A phenylalanine sits on a helix of this target, a tick transposon protein from Ixodidae, in a site that mixes nonpolar side chains with charged ones. Facing it is a 64-residue minibinder with two helices.

Target: MPSFDNLEPFEGGGDDWNCYVDRLEEFFLADDVAPQKRTSVFISCCGQNTYALLRNSVKPAKPSDKKLDEILVVLESHYCPKRSAVVKRFRFNSCVRAEGESVSNFMAALKSLSEHCNFGTEIGNMLRDRIVCGINNADVQTRLLEKPDLTFDDAVQTALAIEAEKRT

Starting binder: MTKEQKLRAVETYIRKAKILIQSAEEVLEELSSPSEREKQKSVIRTLRKQLRQLYELYERVERS

Computed backbone of the complex, before any changes:
């Protein structure tokens, strides 16, 4: 059996969730806890308040039916709701079209990253700005600047059109 | 759009990028998790590269 002597429960009050997750991962590595056992180990040592929160959050499923990664996402949303959205906004705003990546794949990545950023009615403006700043192509950026009152749809269509021109 | 209008649009993007970088640096100072600090440093490096690209875009428009 792995030793649990050095893994304190997470209490939620002044505790730092991300530091706890780091310590949890080091514990799993130090005690050679197999990935398929990690959910059960976490549940057994996470603390009564954390377990109650988890159990209520995953109903009708049971916590033991979830992979650890799923459990940690659920708990992060409860313990760090503002930080989770802030981190996701930074990931969104640092997304850049990779060398050779199609405009369509870049758009799909941006839309996926935006889903939990809580942009609300500003989502169109945020997506538009990311195309302009992250397209990684000065010719596309220059063409986008020609358009007064640029919309997200305009930016996508312009980027796709330029991509098609260069393929011919 | 006129050349002046294009320069003002790029300046707006530059200002937004600077604010975002400062915000990311403030978050980094408050993070204690080593893995989260490293992820945030990577974000900041990417944002600084984007800011440099915006300055280059400004110069391209200015010379046009």
């Amino acid at each position: 059996m792995p030793s649990f002597d050095n893994l304190e429960p997470f209490e939620g009050g002044g505790d730092d969730w991300n530091c706890y997750v780091d310590r949890l991962e080091e514990f799993f590595l130090a005690d050679d806890v197999a990935p398929q056992k990690r959910t059960s180990v976490f549940i057994s040592c996470c603390g009564q308040n954390t377990y109650a929160l988890l159990r209520n959050s995953v109903k009708p499923a049971k916590p033991s039916d979830k992979k650890l990664d799923e459990i940690l996402v659920v708990l992060e949303s409860h313990y760090c709701p503002k930080r989770s959205a802030v981190v996701k906004r930074f990931r969104f705003n640092s997304c850049v079209r990779a060398e050779g990546e199609s405009v369509s794949n870049f758009m799909a990545a941006l839309k996926s990253l935006s889903e939990h950023c809580n942009f609300g009615t500003e989502i169109g403006n945020m997506l538009r700005d990311r195309i302009v700043c992250g397209i990684n192509n000065a010719d596309v950026q220059t063409r986008l600047l020609e358009k007064p009152d640029l919309t997200f749809d305009d930016a996508v269509q312009t980027a796709l059109a330029i991509e098609a021109e260069k393929r011919t | 759009m006129t050349k002046e209008q294009k320069l003002r649009a790029v300046e707006t993007y530059i200002r937004k990028a600077k604010i975002l970088i400062q915000s990311a640096e403030e978050v980094l100072e408050e993070l204690s998790s080593p893995s989260e600090r490293e992820k945030q440093k990577s974000v900041i490096r990417t944002l600084r590269k984007q800011l440099r690209q915006l300055y280059e875009l400004y110069e391209r428009v200015e010379r046009s």

None of these binders has been made or tested, so every structure and binding effect is a prediction. Each mutant is compared with the parent, the best design so far. Residues belong to the binder unless assigned to the target.

## Positions 23 and 35

Are S23->V and S35->T expected to increase affinity? No, a decrease is expected. In helix 1, V23 rests against target F90 as serine did. In helix 2, T35 loses serine's hydrogen bond to target D22, and nearby S33 loses its own. Those losses may explain the decline.

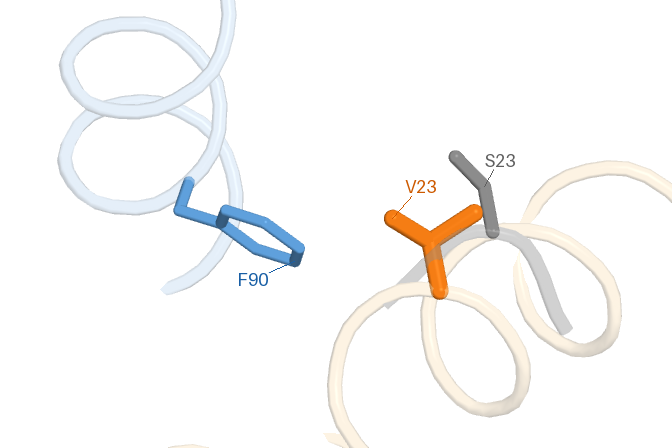
S23->V beside target F90, with the old side chain gray, the new one orange and target residues blue. The close-ups each come from a single predicted structure, whose polar contacts are dashed; the discussion ignores those that don't recur across predictions.

## Positions 1 and 47

Are M1->E and L47->S tolerated without loss of predicted affinity? No, some is lost. The terminal methionine lies against target E146, K147 and P148, whereas glutamate finds no stable partner. In helix 2, the shorter S47 only grazes target S94, where leucine packed. Both replacements remove nonpolar surface, so either could be responsible.

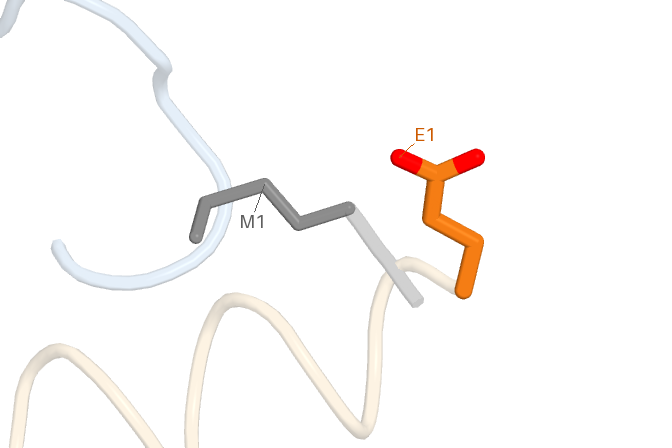
M1->E, with the old binder laid onto the new pose and no target residue close enough to draw.

## Positions 31 and 47

Do L31->A and L47->M rate as positive, negative or null for predicted affinity? Null, most likely. In the loop, A31 all but lets go of target R83, while E36 gains a salt bridge to that arginine. M47 shifts from target S94 to F90 and N93. Gains and losses may cancel, and the parent stays.

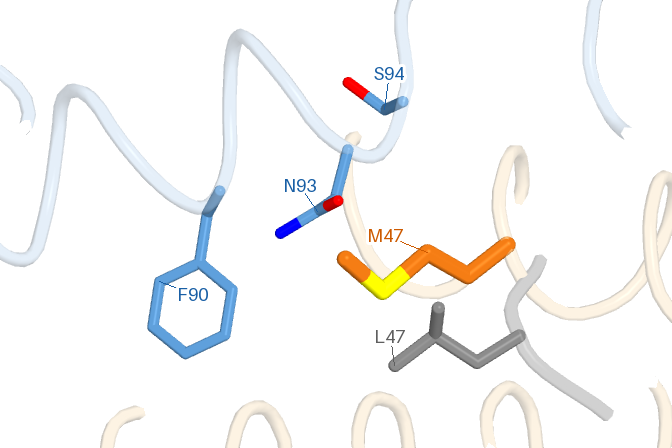
L47->M among target F90, N93 and S94.

## Positions 13 and 63

Should Y13->L and R63->K raise predicted affinity? No, it falls. In helix 1, L13 meets target D129, V132 and C133, just as tyrosine does. Position 63 has no lasting target contact either way. The contacts say little, though leucine may fill the space less well than a ring.

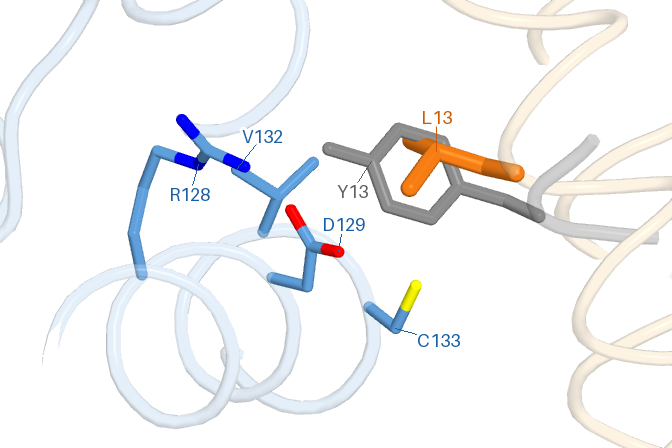
Y13->L near target R128, D129, V132 and C133.

## Positions 1 and 46

Does predicted affinity survive M1->I and T46->G? Yes, and it even improves. I1 keeps only target E146, and G46 in helix 2 merely brushes target S94 and V96. Elsewhere, K6 gains packing on target L145, V43 on target R91 and L47 on target N93, while some contacts around the loop disappear. Removing threonine may let helix 2 settle closer, but neither replacement is tried alone. Both are carried forward in the new parent.

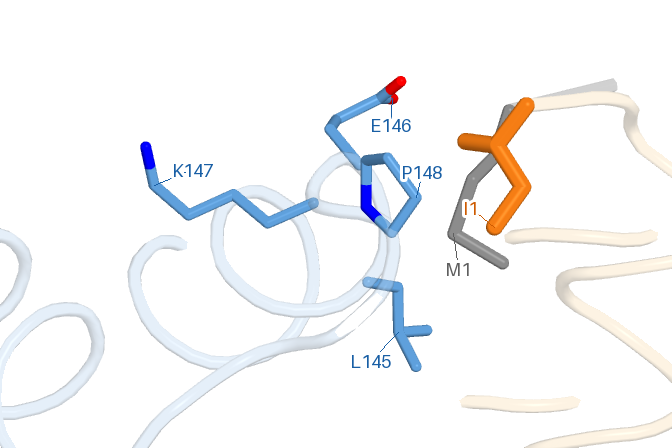
M1->I beside target L145, E146, K147 and P148.

## Positions 13 and 24

How do Y13->F and A24->G rate for predicted affinity? Strongly negative, most likely. F13 keeps the ring's packing but lacks the hydroxyl that, in this parent, hydrogen-bonds to target D129. G24 loses the methyl group that rests on target F90, and V27 leaves that ring too. Glycine may also loosen helix 1.

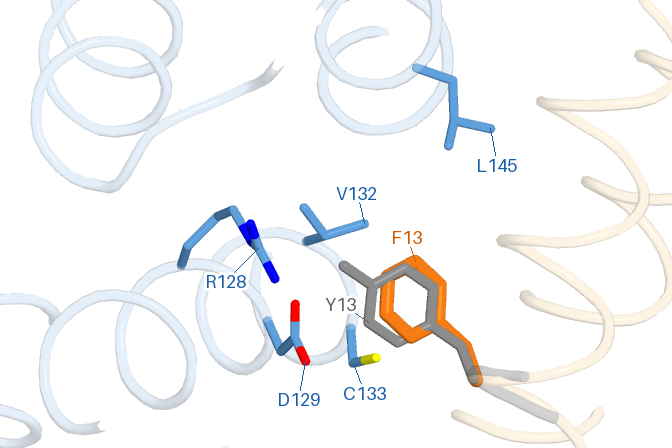
Y13->F among target R128, D129, V132, C133 and L145.

## Positions 43 and 47

Is an increase in affinity expected from V43->L and L47->P? No, a large decrease is expected. V43 touches target F90, R91 and S94, but leucine keeps only F90. P47 retains target S94 and loses N93. Proline has no backbone NH to donate and plausibly distorts helix 2, though the leucine may share the blame.

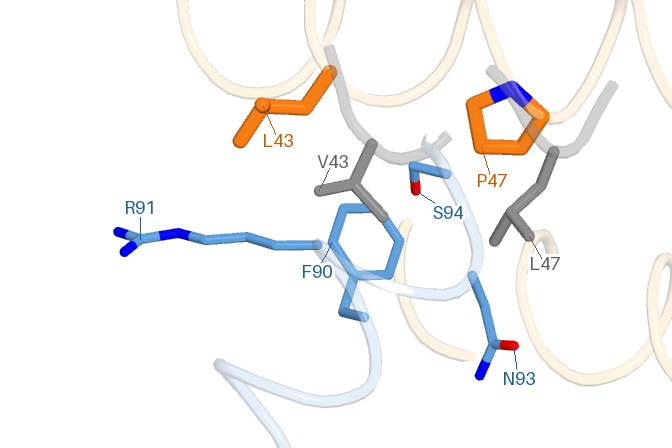
V43->L and L47->P facing target F90, R91, N93 and S94.

## Positions 40 and 53

Are Q40->R and Q53->V predicted to be tolerated? No, much affinity is lost. Both sit in helix 2, where Q40 skims target F90 and Q53 hydrogen-bonds to target N136. Valine's side chain cannot make that bond, and arginine adds charge near a basic stretch of the target. The mutant cannot be placed reliably, so its contacts are unknown.

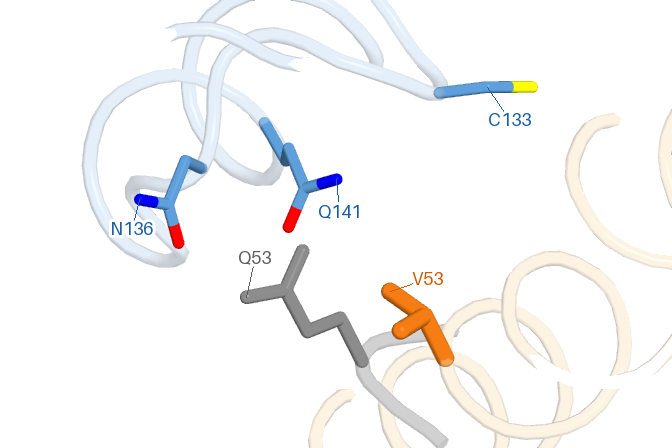
Q53->V near target C133, N136 and Q141.

## Position 60

Is R60->D positive, negative or null for predicted affinity? Strongly negative, most likely. Near the end of helix 2, R60 lies against target A138 and forms a salt bridge with target D139. Aspartate holds neither contact. As the only replacement, it accounts for the loss, probably because it is too short and carries the same charge as target D139.

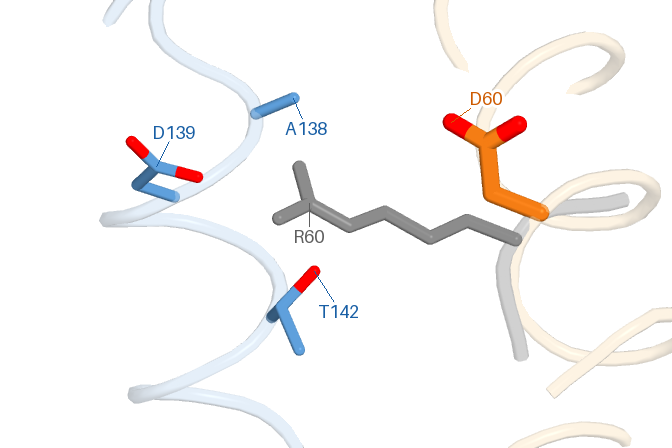
R60->D beside target A138, D139 and T142.

## Positions 24 and 40

Are A24->S and Q40->R expected to strengthen binding? No, a steep drop is expected. Serine puts a polar hydroxyl where alanine meets target F90, and arginine again replaces a glutamine at the edge of that ring. No trustworthy binding pose emerges, leaving the two effects unresolved.

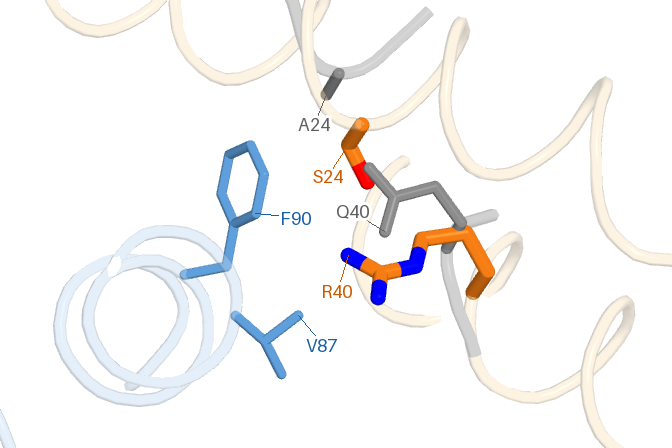
A24->S and Q40->R near target V87 and F90.

## Positions 39 and 40

Can the binder take K39->E and Q40->R without losing predicted affinity? No, the loss is large. In helix 2, K39 sits near the like charge of target R91, and E39 turns this into a salt bridge. R40 makes only glancing contact with target V87. Every mutant carrying R40 fares far worse, which casts suspicion on it, although it never appears alone.

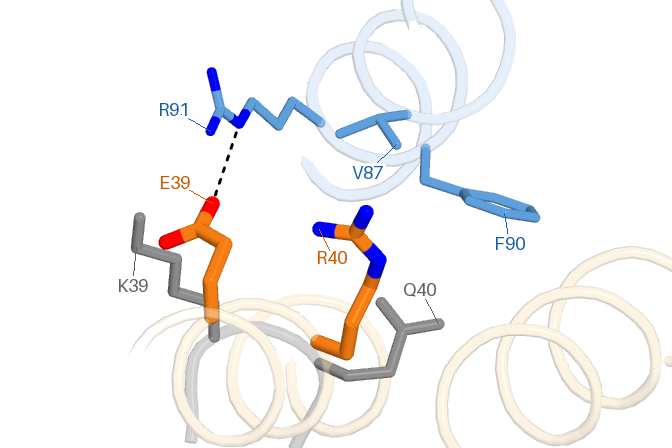
K39->E and Q40->R facing target V87, F90 and R91.

## Positions 13 and 57

What rating do Y13->W and L57->S earn for predicted affinity? Strongly negative, most likely. Tryptophan is bulkier than tyrosine and lacks its hydroxyl for target D129. Serine removes the helix 2 leucine that covers target Q141 and L145. Crowding or lost packing could be the cause, but the pose is too uncertain to tell.

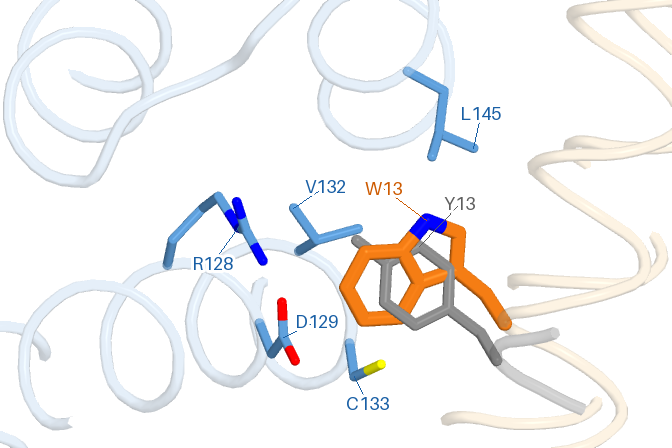
Y13->W among target R128, D129, V132, C133 and L145.

## Positions 23 and 54

Do S23->T and L54->A increase predicted affinity? No, they lower it sharply. Threonine adds a branch beside target F90, while alanine trims the helix 2 leucine that reaches target C133. Without a dependable pose, a gap at that cysteine is only one possible explanation.

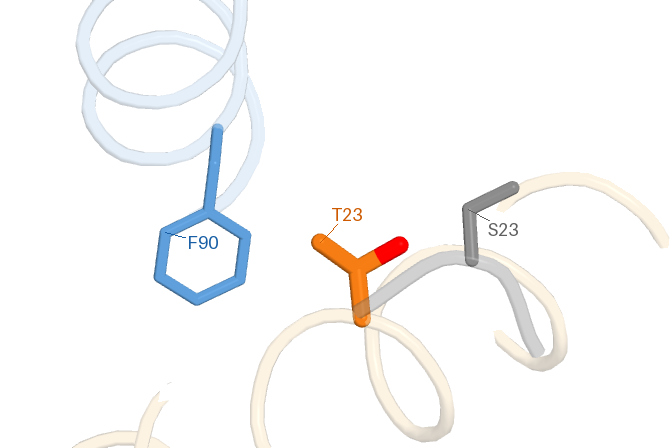
S23->T beside target F90.

## Position 13

Is Y13->K tolerated in the prediction? No, affinity falls heavily. Lysine could in principle pair with target D129, but it gives up the ring that also covers target V132 and C133, and no credible pose results. This lone replacement suggests that an opposite charge cannot substitute for tyrosine's packing and hydrogen bond.

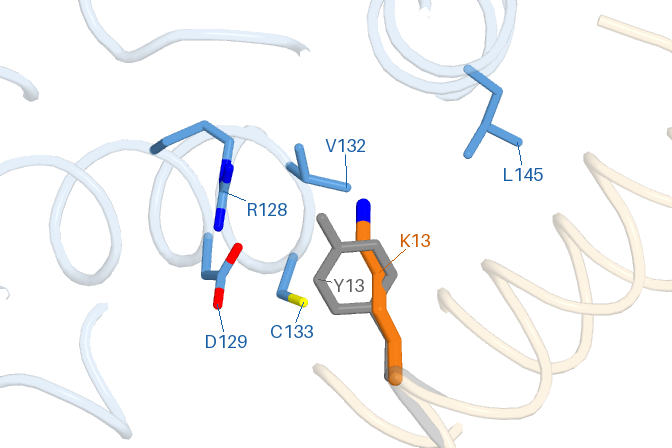
Y13->K, laid onto the earlier design's pose, near target R128, D129, V132, C133 and L145.

## Positions 20 and 39

Do L20->W and K39->D count as positive, negative or null for predicted affinity? Positive, most likely. In helix 1, W20 lies against target N93 as leucine did, but offers a broader surface. D39 replaces the repulsion with target R91 by a salt bridge. Either or both may help, and both enter the new parent.

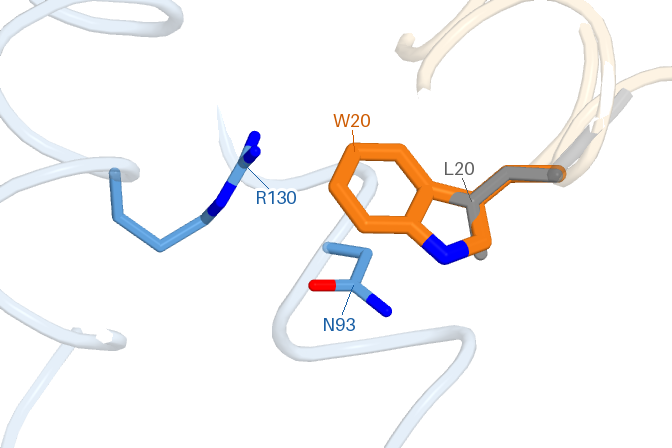
L20->W near target N93 and R130.

## Position 27

Is V27->W expected to increase affinity? Yes, an increase is expected. Late in helix 1, valine reaches only target F90, whereas tryptophan spreads across target R83, V86 and F90. E36 also gains a salt bridge to target R83. The wider nonpolar coverage probably explains the gain from this single replacement, and the mutant becomes the parent.

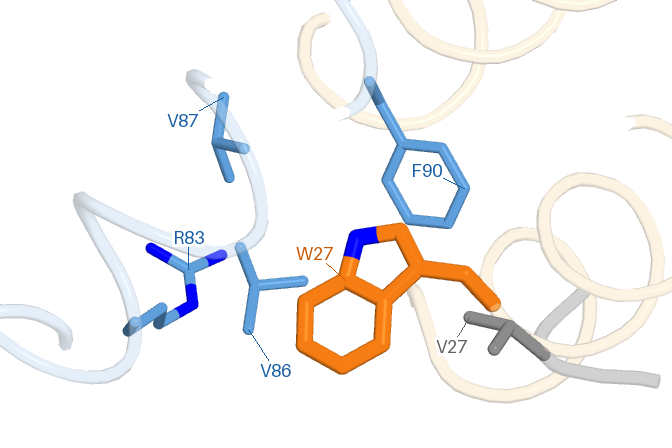
V27->W against target R83, V86, V87 and F90.

## Positions 1 and 49

Is predicted affinity preserved with I1->W and K49->E? No, it declines. W1 trades target E146 for P148. In helix 2, K49 packs against target V96, but glutamate loses that contact, perhaps because its nonpolar stem is shorter. A new hydrogen bond from Q53 to target Q141 evidently does not compensate.

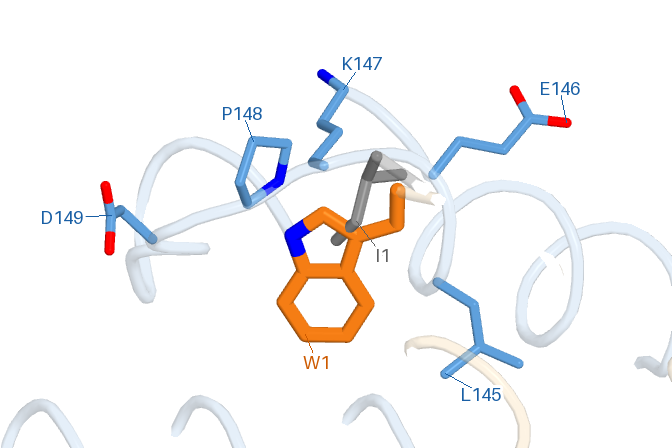
I1->W near target L145, E146, K147, P148 and D149.

## Positions 27 and 36

How do W27->T and E36->M rate for predicted affinity? Negative, most likely. T27 keeps target F90 but no longer reaches R83 or V86. In helix 2, uncharged M36 forfeits the salt bridge to target R83, and Q50 loses a hydrogen bond to the backbone of target C95. Releasing target R83 is a plausible cause.

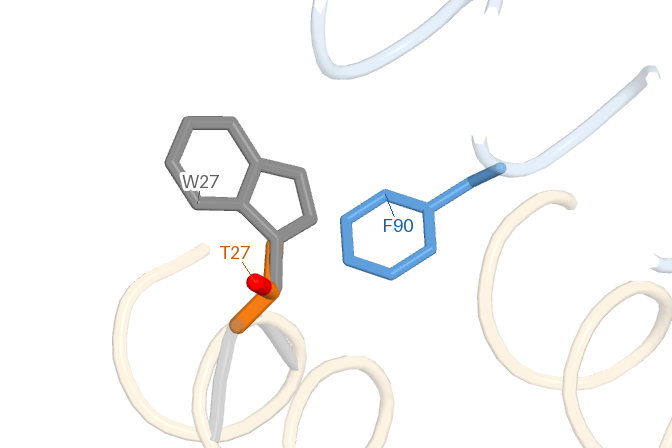
W27->T beside target F90, with the old binder laid onto the new pose.

## What the target wants

The best design carries M1->I, L20->W, V27->W, K39->D and T46->G. It is predicted to bind far better than the start, with a confidently modelled interface.

Final binder: ITKEQKLRAVETYIRKAKIWIQSAEEWLEELSSPSEREDQKSVIRGLRKQLRQLYELYERVERS

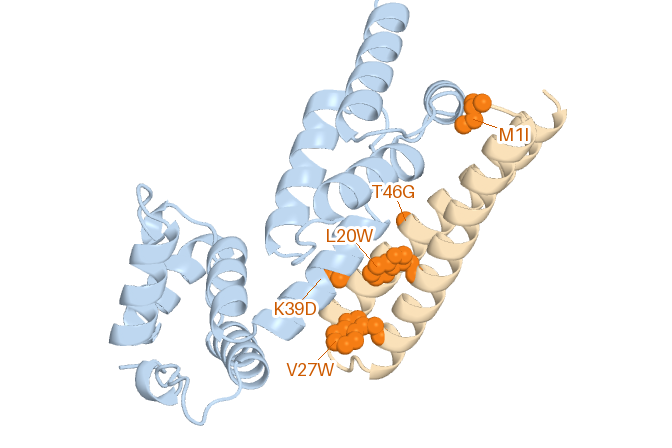
The final complex, with the target pale blue, the binder pale orange and side chains that differ from the start as orange spheres.

The predictions favor surrounding target F90 with W20, S23, A24, W27 and V43. Large rings suit 20 and 27, with the clearest evidence at 27, while serine and alanine remain the best seen at 23 and 24. They also favor tyrosine at 13, which combines packing on target V132 and C133 with a hydrogen bond to target D129. Leucines at 47, 54 and 57 supply further packing, and Q50 and Q53 supply hydrogen bonds, although Q50 is never varied.

Favored charges complement the target: R60 pairs with target D139, K16 with target D129 and E36 with target R83. Aspartate at 39 removes a like charge near target R91, though its salt bridge is not a steady feature of the final model.

The predictions argue most directly against lysine at 13 and aspartate at 60. Paired replacements add cautions about arginine at 40, proline within helix 2, glycine or serine at 24, and shortening the interface leucines.